# Minibinder substitutions against S-adenosylmethionine decarboxylase proenzyme

The target was S-adenosylmethionine decarboxylase proenzyme from a Dehalococcoidia bacterium.

Target sequence: MPKELSLHLLIDGSFGDINKMYDQDALANFLREYPSTLGMNIIHGPVVLPYSAPNPLDSGISGFVVIAESHISVHTFPERNYINIDIFSCRSFDSDKAISDIKAFFSLQTIKSWLVERGLEYLDQNPDGPSNTNQLDAAVNTN

Starting binder: SPSRRRIDRLTDAFMDVVRFLVDAIENGDGSPEEIQELIEQARILLKALKAAIPADADDEARRRARRRRDQ

Structure prediction before any mutation:
């Protein structure tokens, strides 16, 4: 197993290109081509399907691609001009690049993201777990 | 912490749903309705996962992003 931390990046975006949020082919192409730009290799997919939500305003398109023991998923909500994307990888990746690329591809005017570090290496590297050590700054600076 | 354990459980559950979805598609046994249900579950788990992330970590990420843009 690599010594790298597992990262799970979750992204919410709004006020983007609604046409892409309805466009199954554009989403499939994104999921097929984008992972390699983060150093990821697809083992299955993409799968891109329309989704009928219980609340019709939440309907849209859902897509995913599997990358070894990781994945990328996209869920669009065109009636809300909203998209959520998650990238989970057992290896570290450039999350700032991913946020920037996704913002550009979907023309998002607003974006919110969450980044979760997982794995035994995370636990070993943060034995104190203190908020005062600027742990997030150190992780960002060393990327 | 209780929040970290919940995040871990939700992430594991989400990965199980992804694996079930892959199985349903690869085996050709998944009906469109079953695939829709699995997608629904994935959406619910992602929403729950975002809600489980601590507010302090979220506030800190926003403050750091603002600092970087100001520099």
């Amino acid at each position: 197993m690599p010594k790298e931390l597992s990262l799970h990046l979750l992204i919410d975006g709004s006020f983007g290109d609604i046409n892409k949020m309805y466009d199954q082919d554009a989403l499939a192409n994104f999921l097929r081509e984008y992972p390699s730009t983060l150093g990821m290799n697809i083992i299955h997919g993409p799968v891109v399907l329309p989704y009928s939500a219980p609340n019709p305003l939440d309907s849209g398109i859902s897509g995913f691609v599997v990358i070894a023991e990781s994945h990328i998923s996209v869920h669009t909500f065109p009636e809300r001009n909203y998209i959520n994307i998650d990238i989970f990888s057992c290896r570290s990746f450039d999350s700032d690049k991913a946020i920037s690329d996704i913002k550009a591809f979907f023309s998002l005017q607003t974006i919110k993201s969450w980044l979760v570090e997982r794995g035994l290496e995370y636990l070993d590297q943060n034995p104190d777990g203190p908020s005062n050590t600027n742990q997030l700054d150190a992780a960002v600076n060393t990327n | 912490s209780p929040s970290r354990r919940r995040i871990d459980r939700l992430t594991d559950a989400f990965m199980d749903v992804v694996r079930f979805l892959v199985d349903a598609i690869e085996n050709g046994d998944g009906s469109p309705e079953e695939i829709q249900e699995l997608i629904e579950q994935a959406r619910i788990l992602l929403k729950a996962l975002k809600a489980a992330i601590p507010a302090d970590a979220d506030d800190e990420a926003r403050r750091r992003a603002r600092r970087r843009r100001d520099q």

All structures and binding outcomes here were predicted computationally, and none was measured experimentally.

## 1. Lys50Glu and Arg68Lys

The binder's Lys50, in helix 2, formed a salt bridge with target Asp12, hydrogen-bonded to Tyr82 and lay against Leu10 and Trp114. Binder Arg68 had no lasting contact. The mutant was a poorer predicted binder than the starting design, which remained the baseline. It could not be placed reliably on the target, possibly because glutamate would repel Asp12.

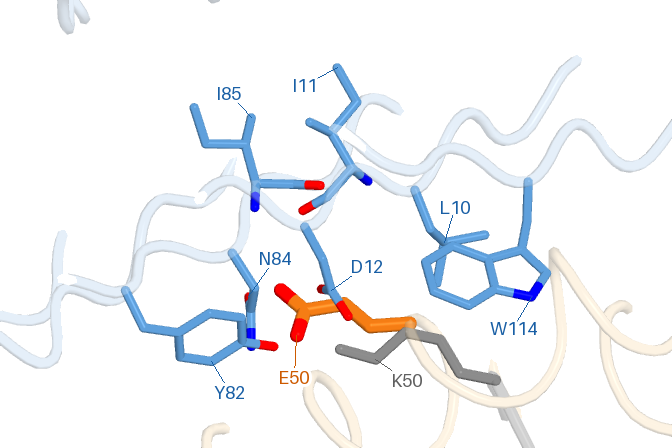
Lys50Glu near target Leu10, Asp12 and Trp114, with the old side chain gray, the new one orange and target residues blue. Only one of the repeated predictions is pictured each time, with dashes for its possible hydrogen bonds; only those that persist from model to model count as bonds in the text.

## 2. Glu26Thr, Gln36Phe and Arg62Trp

Binder Glu26 hydrogen-bonded to target His44, while Gln36 bonded to the backbone of target Pro50 and rested on Tyr51. Arg62 had no steady partner. Together the substitutions were predicted to weaken binding, and no dependable pose emerged. Phenylalanine cannot make glutamine's hydrogen bond and threonine may fall short of His44, so either could have contributed.

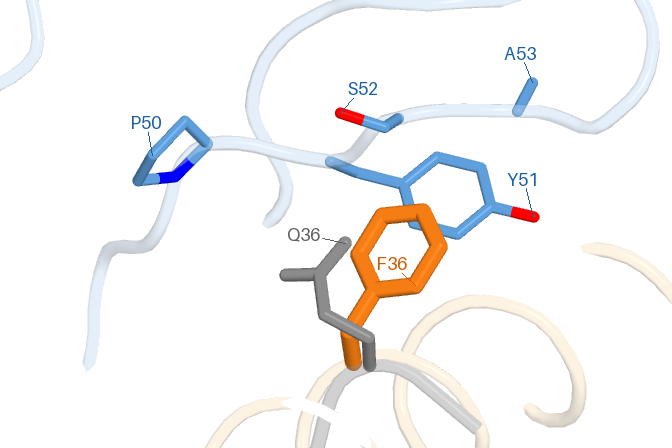
Gln36Phe beside target Pro50, Tyr51 and Ser52.

## 3. Phe14Leu and Glu26Ala

In binder helix 1, Phe14 lay against target His71 and Asp86, and Glu26 bonded to His44. The result was a predicted loss, with the binder's position left uncertain. Leucine lacks a flat ring to set against histidine and alanine has no hydrogen-bonding side chain, but their effects could not be separated.

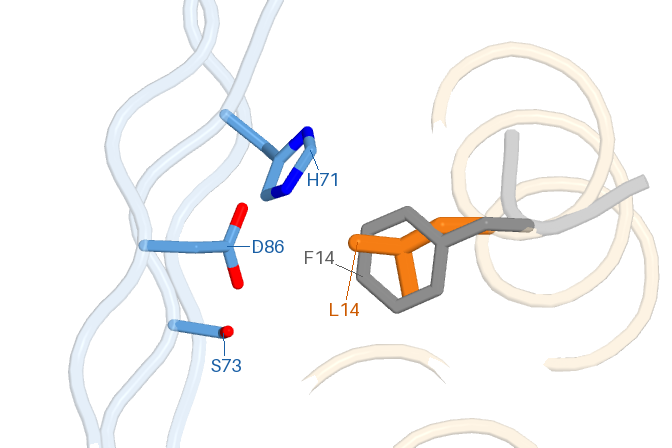
Phe14Leu with target His71, Ser73 and Asp86.

## 4. Val18Ile

Binder Val18, in helix 1, only grazed target Val66. This substitution gave a large predicted gain and became the baseline. Ile18 packed against target His71, and the binder shifted, giving up the hydrogen bond from its Glu40 to target Tyr51. The extra carbon probably filled space over the target's strands that valine had left open.

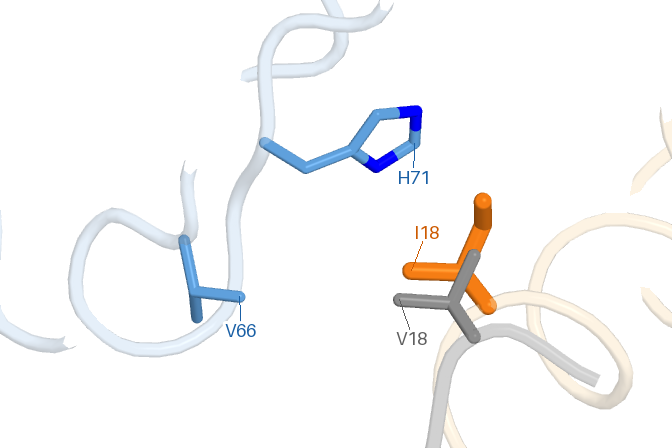
Val18Ile with target Val66 and His71.

## 5. Asp12Gln, Arg43Glu and Ala61Gln

Binder Asp12 paired with target Arg118, and Ala61 made no steady contact. Binder Arg43 lay among target Tyr51, His75 and Phe77, hydrogen-bonding to Ser62 and the backbones of Asp58, Ile61 and Thr76. The mutant was predicted to destabilize the complex severely and had no trustworthy pose. Glutamate cannot donate hydrogen bonds to backbone carbonyls as arginine does, though neutralizing binder Asp12 may also have mattered.

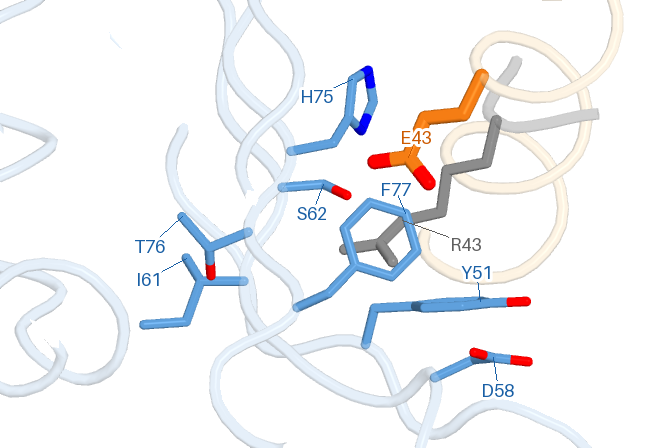
Arg43Glu among target Tyr51, Asp58, Ser62, His75 and Phe77.

## 6. Val22Ile and Ile44Glu

Binder Val22, in helix 1, touched target His44 and Val66, whereas Ile44 in helix 2 had no regular contact. The pair was predicted to strengthen binding and was carried forward. Ile22 met target Phe64 and Val66, and Glu44 stayed free. The pose shifted, bringing binder Asp58 and Ala61 in helix 3 against target Leu115. Fuller hydrophobic packing at position 22 was a plausible cause, although neither substitution was tried alone.

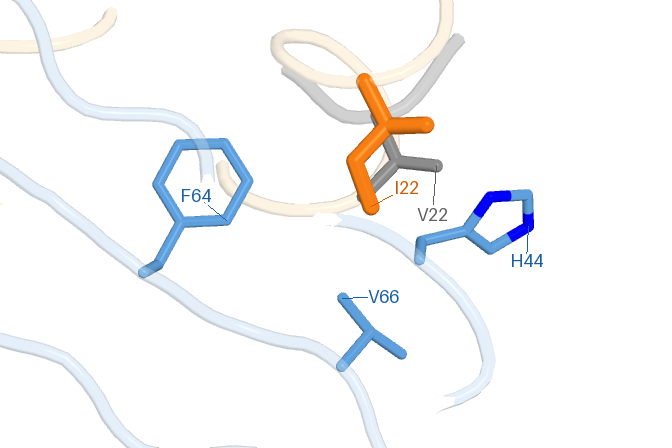
Val22Ile with target His44, Phe64 and Val66.

## 7. Ile39Val, Lys50Thr and Ile53Ala

Binder Ile39 rested on target Leu49 and Tyr51, Lys50 paired with target Asp12, and the loop residue Ile53 covered target Trp114 and Val116. A large predicted loss followed, with no reliable placement. All the replacements were smaller and Thr50 lacked the charge, so reduced packing and a missing salt bridge were both likely contributors.

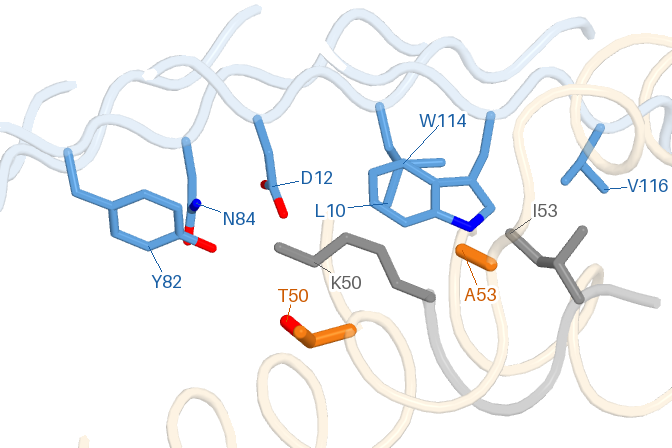
Lys50Thr and Ile53Ala near target Asp12, Trp114 and Val116.

## 8. Arg5Pro, Gln41Val and Lys50Gln

Of these binder residues, only Lys50 steadily engaged the target, at Leu10, Asp12 and Trp114. The mutant was a much poorer predicted binder, and its pose was unresolved. Glutamine kept some of lysine's length without its charge, again suggesting a need for the salt bridge. Proline could also have disturbed helix 1.

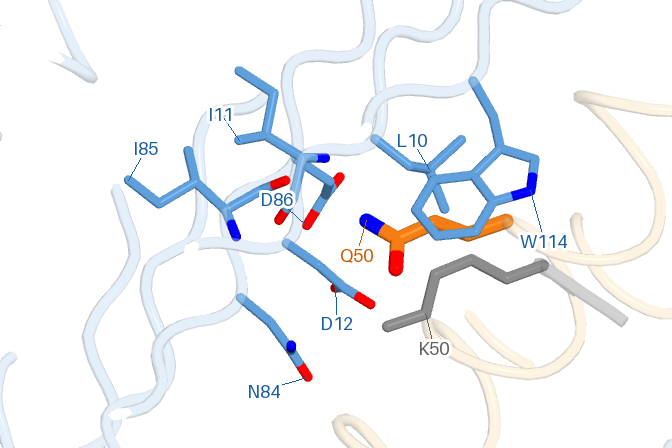
Lys50Gln near target Leu10, Asp12 and Trp114.

## 9. Ile39Val, Leu46Ser and Asp58Glu

Binder Ile39 touched target Leu49 and Tyr51, Leu46 lay against Asp86, and binder Asp58 bonded to the backbone of target Leu115. These substitutions were predicted to destabilize the complex. Val39 kept the same partners and Ser46 hydrogen-bonded to target His75, but Glu58 had no steady contact. The binder also moved, breaking its Asp12 salt bridge to target Arg118. The new bond apparently did not make up for these losses.

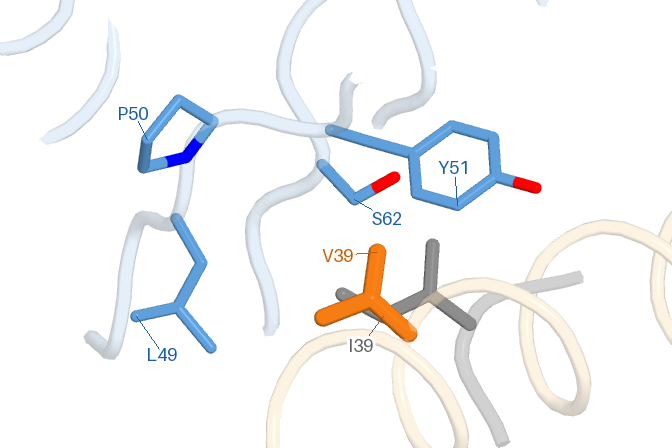
Ile39Val with target Leu49 and Tyr51.

## 10. Arg9Ala, Arg43Lys and Arg66Thr

Binder Arg9 had no steady partner and Arg66 only brushed target Asp96, while Arg43 held its hydrogen-bond network beside target Tyr51 and Phe77. Binding was predicted to weaken sharply, and no convincing pose was found. Lysine preserved the charge at position 43, so the site may need arginine's flat, multiply bonding guanidinium group, though the other substitutions could share the blame.

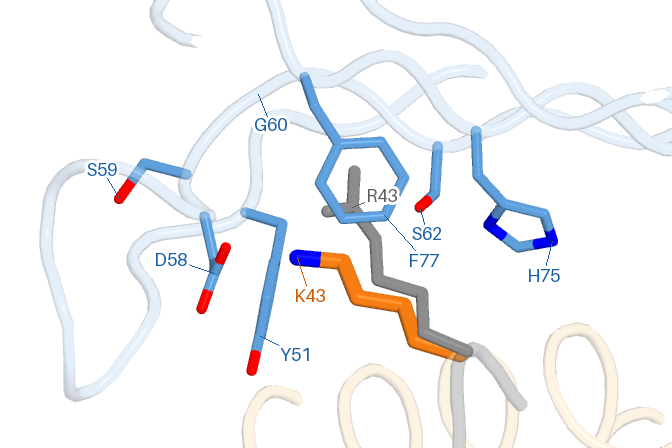
Arg43Lys among target Tyr51, Asp58, Ser62 and Phe77.

## 11. Asp16Arg

Binder Asp16, in helix 1, made no lasting contact with the target. Reversing its charge produced a predicted loss. Arg16 found no partner either. Elsewhere, binder Arg69 left target Asp96 and binder Glu26 settled against His44, but these contacts did not clearly explain the result.

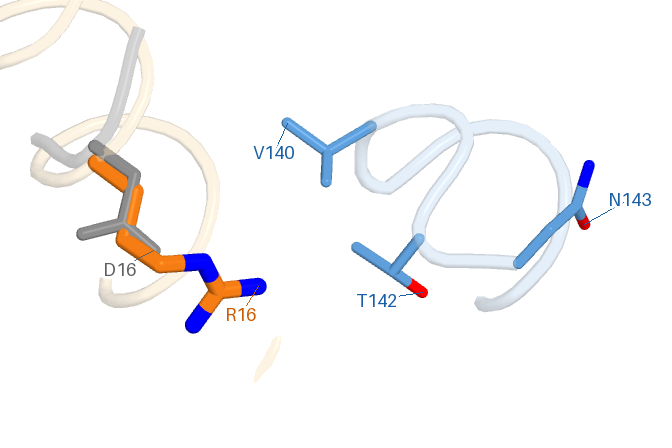
Asp16Arg with target Val140, Thr142 and Asn143.

## 12. Phe14Met

The ring of binder Phe14 sat against target His71 and Asp86. With methionine there, the design was a far poorer predicted binder. Met14 made no steady contact, and the binder shifted, losing hydrogen bonds from Glu26 to target His44 and from Arg43 to the target's Ile61 backbone. This isolated substitution suggested that a rigid aromatic ring helped seat the binder, consistent with the earlier Leu14 mutant.

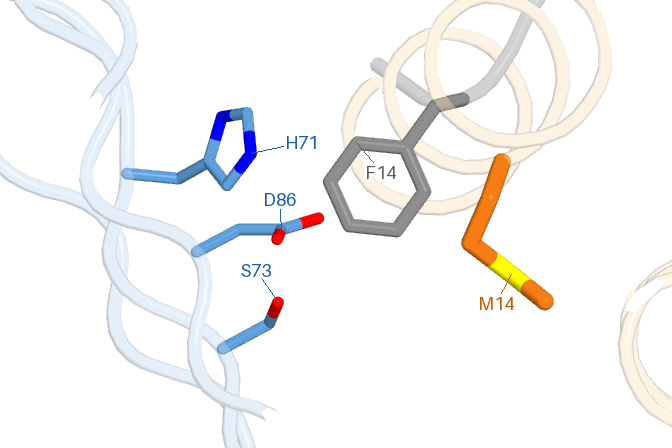
Phe14Met with target His71, Ser73 and Asp86.

## 13. Asp16Arg and Ala42Phe

Binder Asp16 had no steady partner, and Ala42 in helix 2 scarcely reached target His75. Predicted binding was essentially unchanged, so the baseline stayed. Arg16 remained free, while Phe42 spread across target Phe64, Ser73 and His75. Because Asp16Arg alone had been unfavorable on the same baseline, the added ring probably offset its cost.

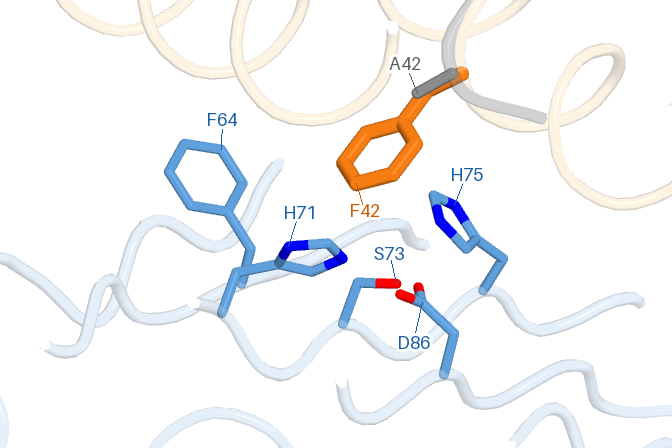
Ala42Phe with target Phe64, Ser73 and His75.

## 14. Phe14Gln and Lys47Leu

Binder Phe14 contacted target His71 and Asp86, whereas Lys47 made no regular contact. The predicted loss was large, and the mutant could not be positioned with confidence. As with leucine and methionine, removing the ring at position 14 was the likely cause, though a contribution from Leu47 could not be excluded.

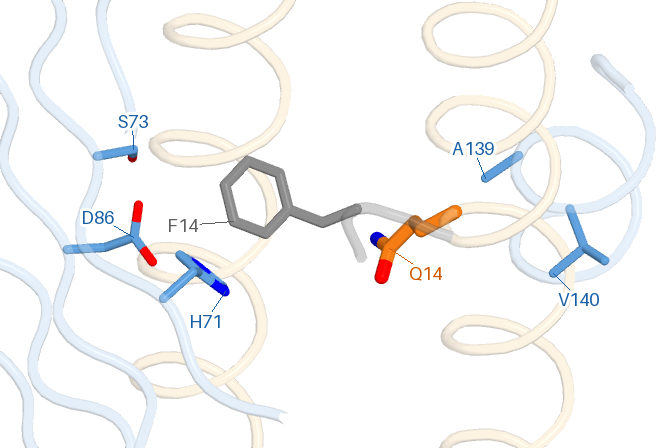
Phe14Gln near target His71, Ser73 and Asp86.

## 15. Pro2Tyr, Arg5Ser and Leu46Ser

Binder Pro2 and Arg5 had no steady target contacts, and Leu46 in helix 2 leaned on target Asp86. This mutant was predicted to destabilize the complex markedly. Tyr2 and Ser5 stayed free and Ser46 hydrogen-bonded to Asp86, while binder Arg43 lost its bonds to the backbones of target Ile61 and Thr76. Both Ser46 mutants gained a hydrogen bond yet fared worse, suggesting that leucine's bulk mattered more.

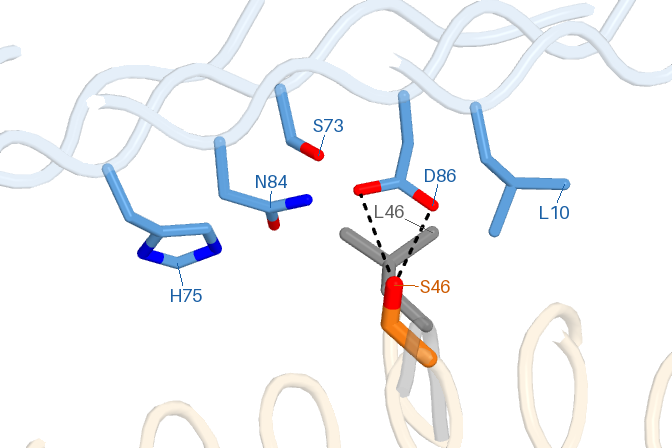
Leu46Ser with target Leu10, His75 and Asp86.

## 16. Thr11Ser, Asp23Ala and Ala42Phe

Binder Thr11, in helix 1, rested on target Arg118, Asp23 had no steady partner, and Ala42 lay just within reach of target His75. The mutant was a better predicted binder and became the baseline. Ser11 hydrogen-bonded to target His8 and Arg118, Phe42 packed on Ser73 and His75, and Ala23 stayed free. Binder Ile7 also gained contact with target Val116, while Met15 left Phe88. The new bonds and ring packing may both have helped, but their shares were unknown.

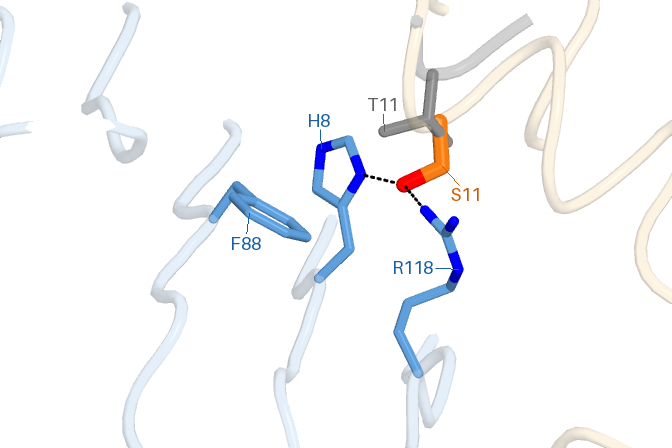
Thr11Ser with target His8, Phe88 and Arg118.

## Final design and target preferences

The best design carried Thr11Ser, Val18Ile, Val22Ile, Asp23Ala, Ala42Phe and Ile44Glu. It was a far better predicted binder than the start, with a confidently modelled interface.

Final binder: SPSRRRIDRLSDAFMDVIRFLIAAIENGDGSPEEIQELIEQFRELLKALKAAIPADADDEARRRARRRRDQ

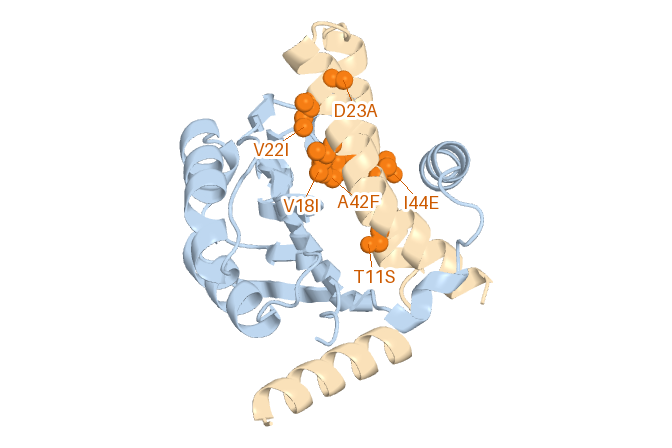
The final complex, with the target pale blue, the binder pale orange and side chains differing from the start as orange spheres.

The predictions favored ample hydrophobic side chains over the target's strands. The clearest evidence came from single substitutions at binder positions 14 and 18, where phenylalanine and isoleucine, respectively, suited the surface around target His71. Combined substitutions supported binder Ile22 against target Phe64, Phe42 and Leu46 against His75, Ile39 against Leu49 and Tyr51, and Ile53 against Trp114 and Val116.

Around that packing, the predictions favored matched polar groups, although none was tested alone. Binder Arg43 bonded to target Ser62 and nearby backbone, Lys50 paired with target Asp12, and Ser11 and Asp12 of the binder engaged target Arg118. Binder Glu26 and Gln36 added hydrogen bonds to target His44 and the Pro50 backbone.

The predictions argued against removing the ring at binder position 14, shrinking Leu46 to serine, taking the positive charge from position 50, or replacing Arg43, even with lysine. They also disfavored arginine at position 16, although that position made no steady contact with the target.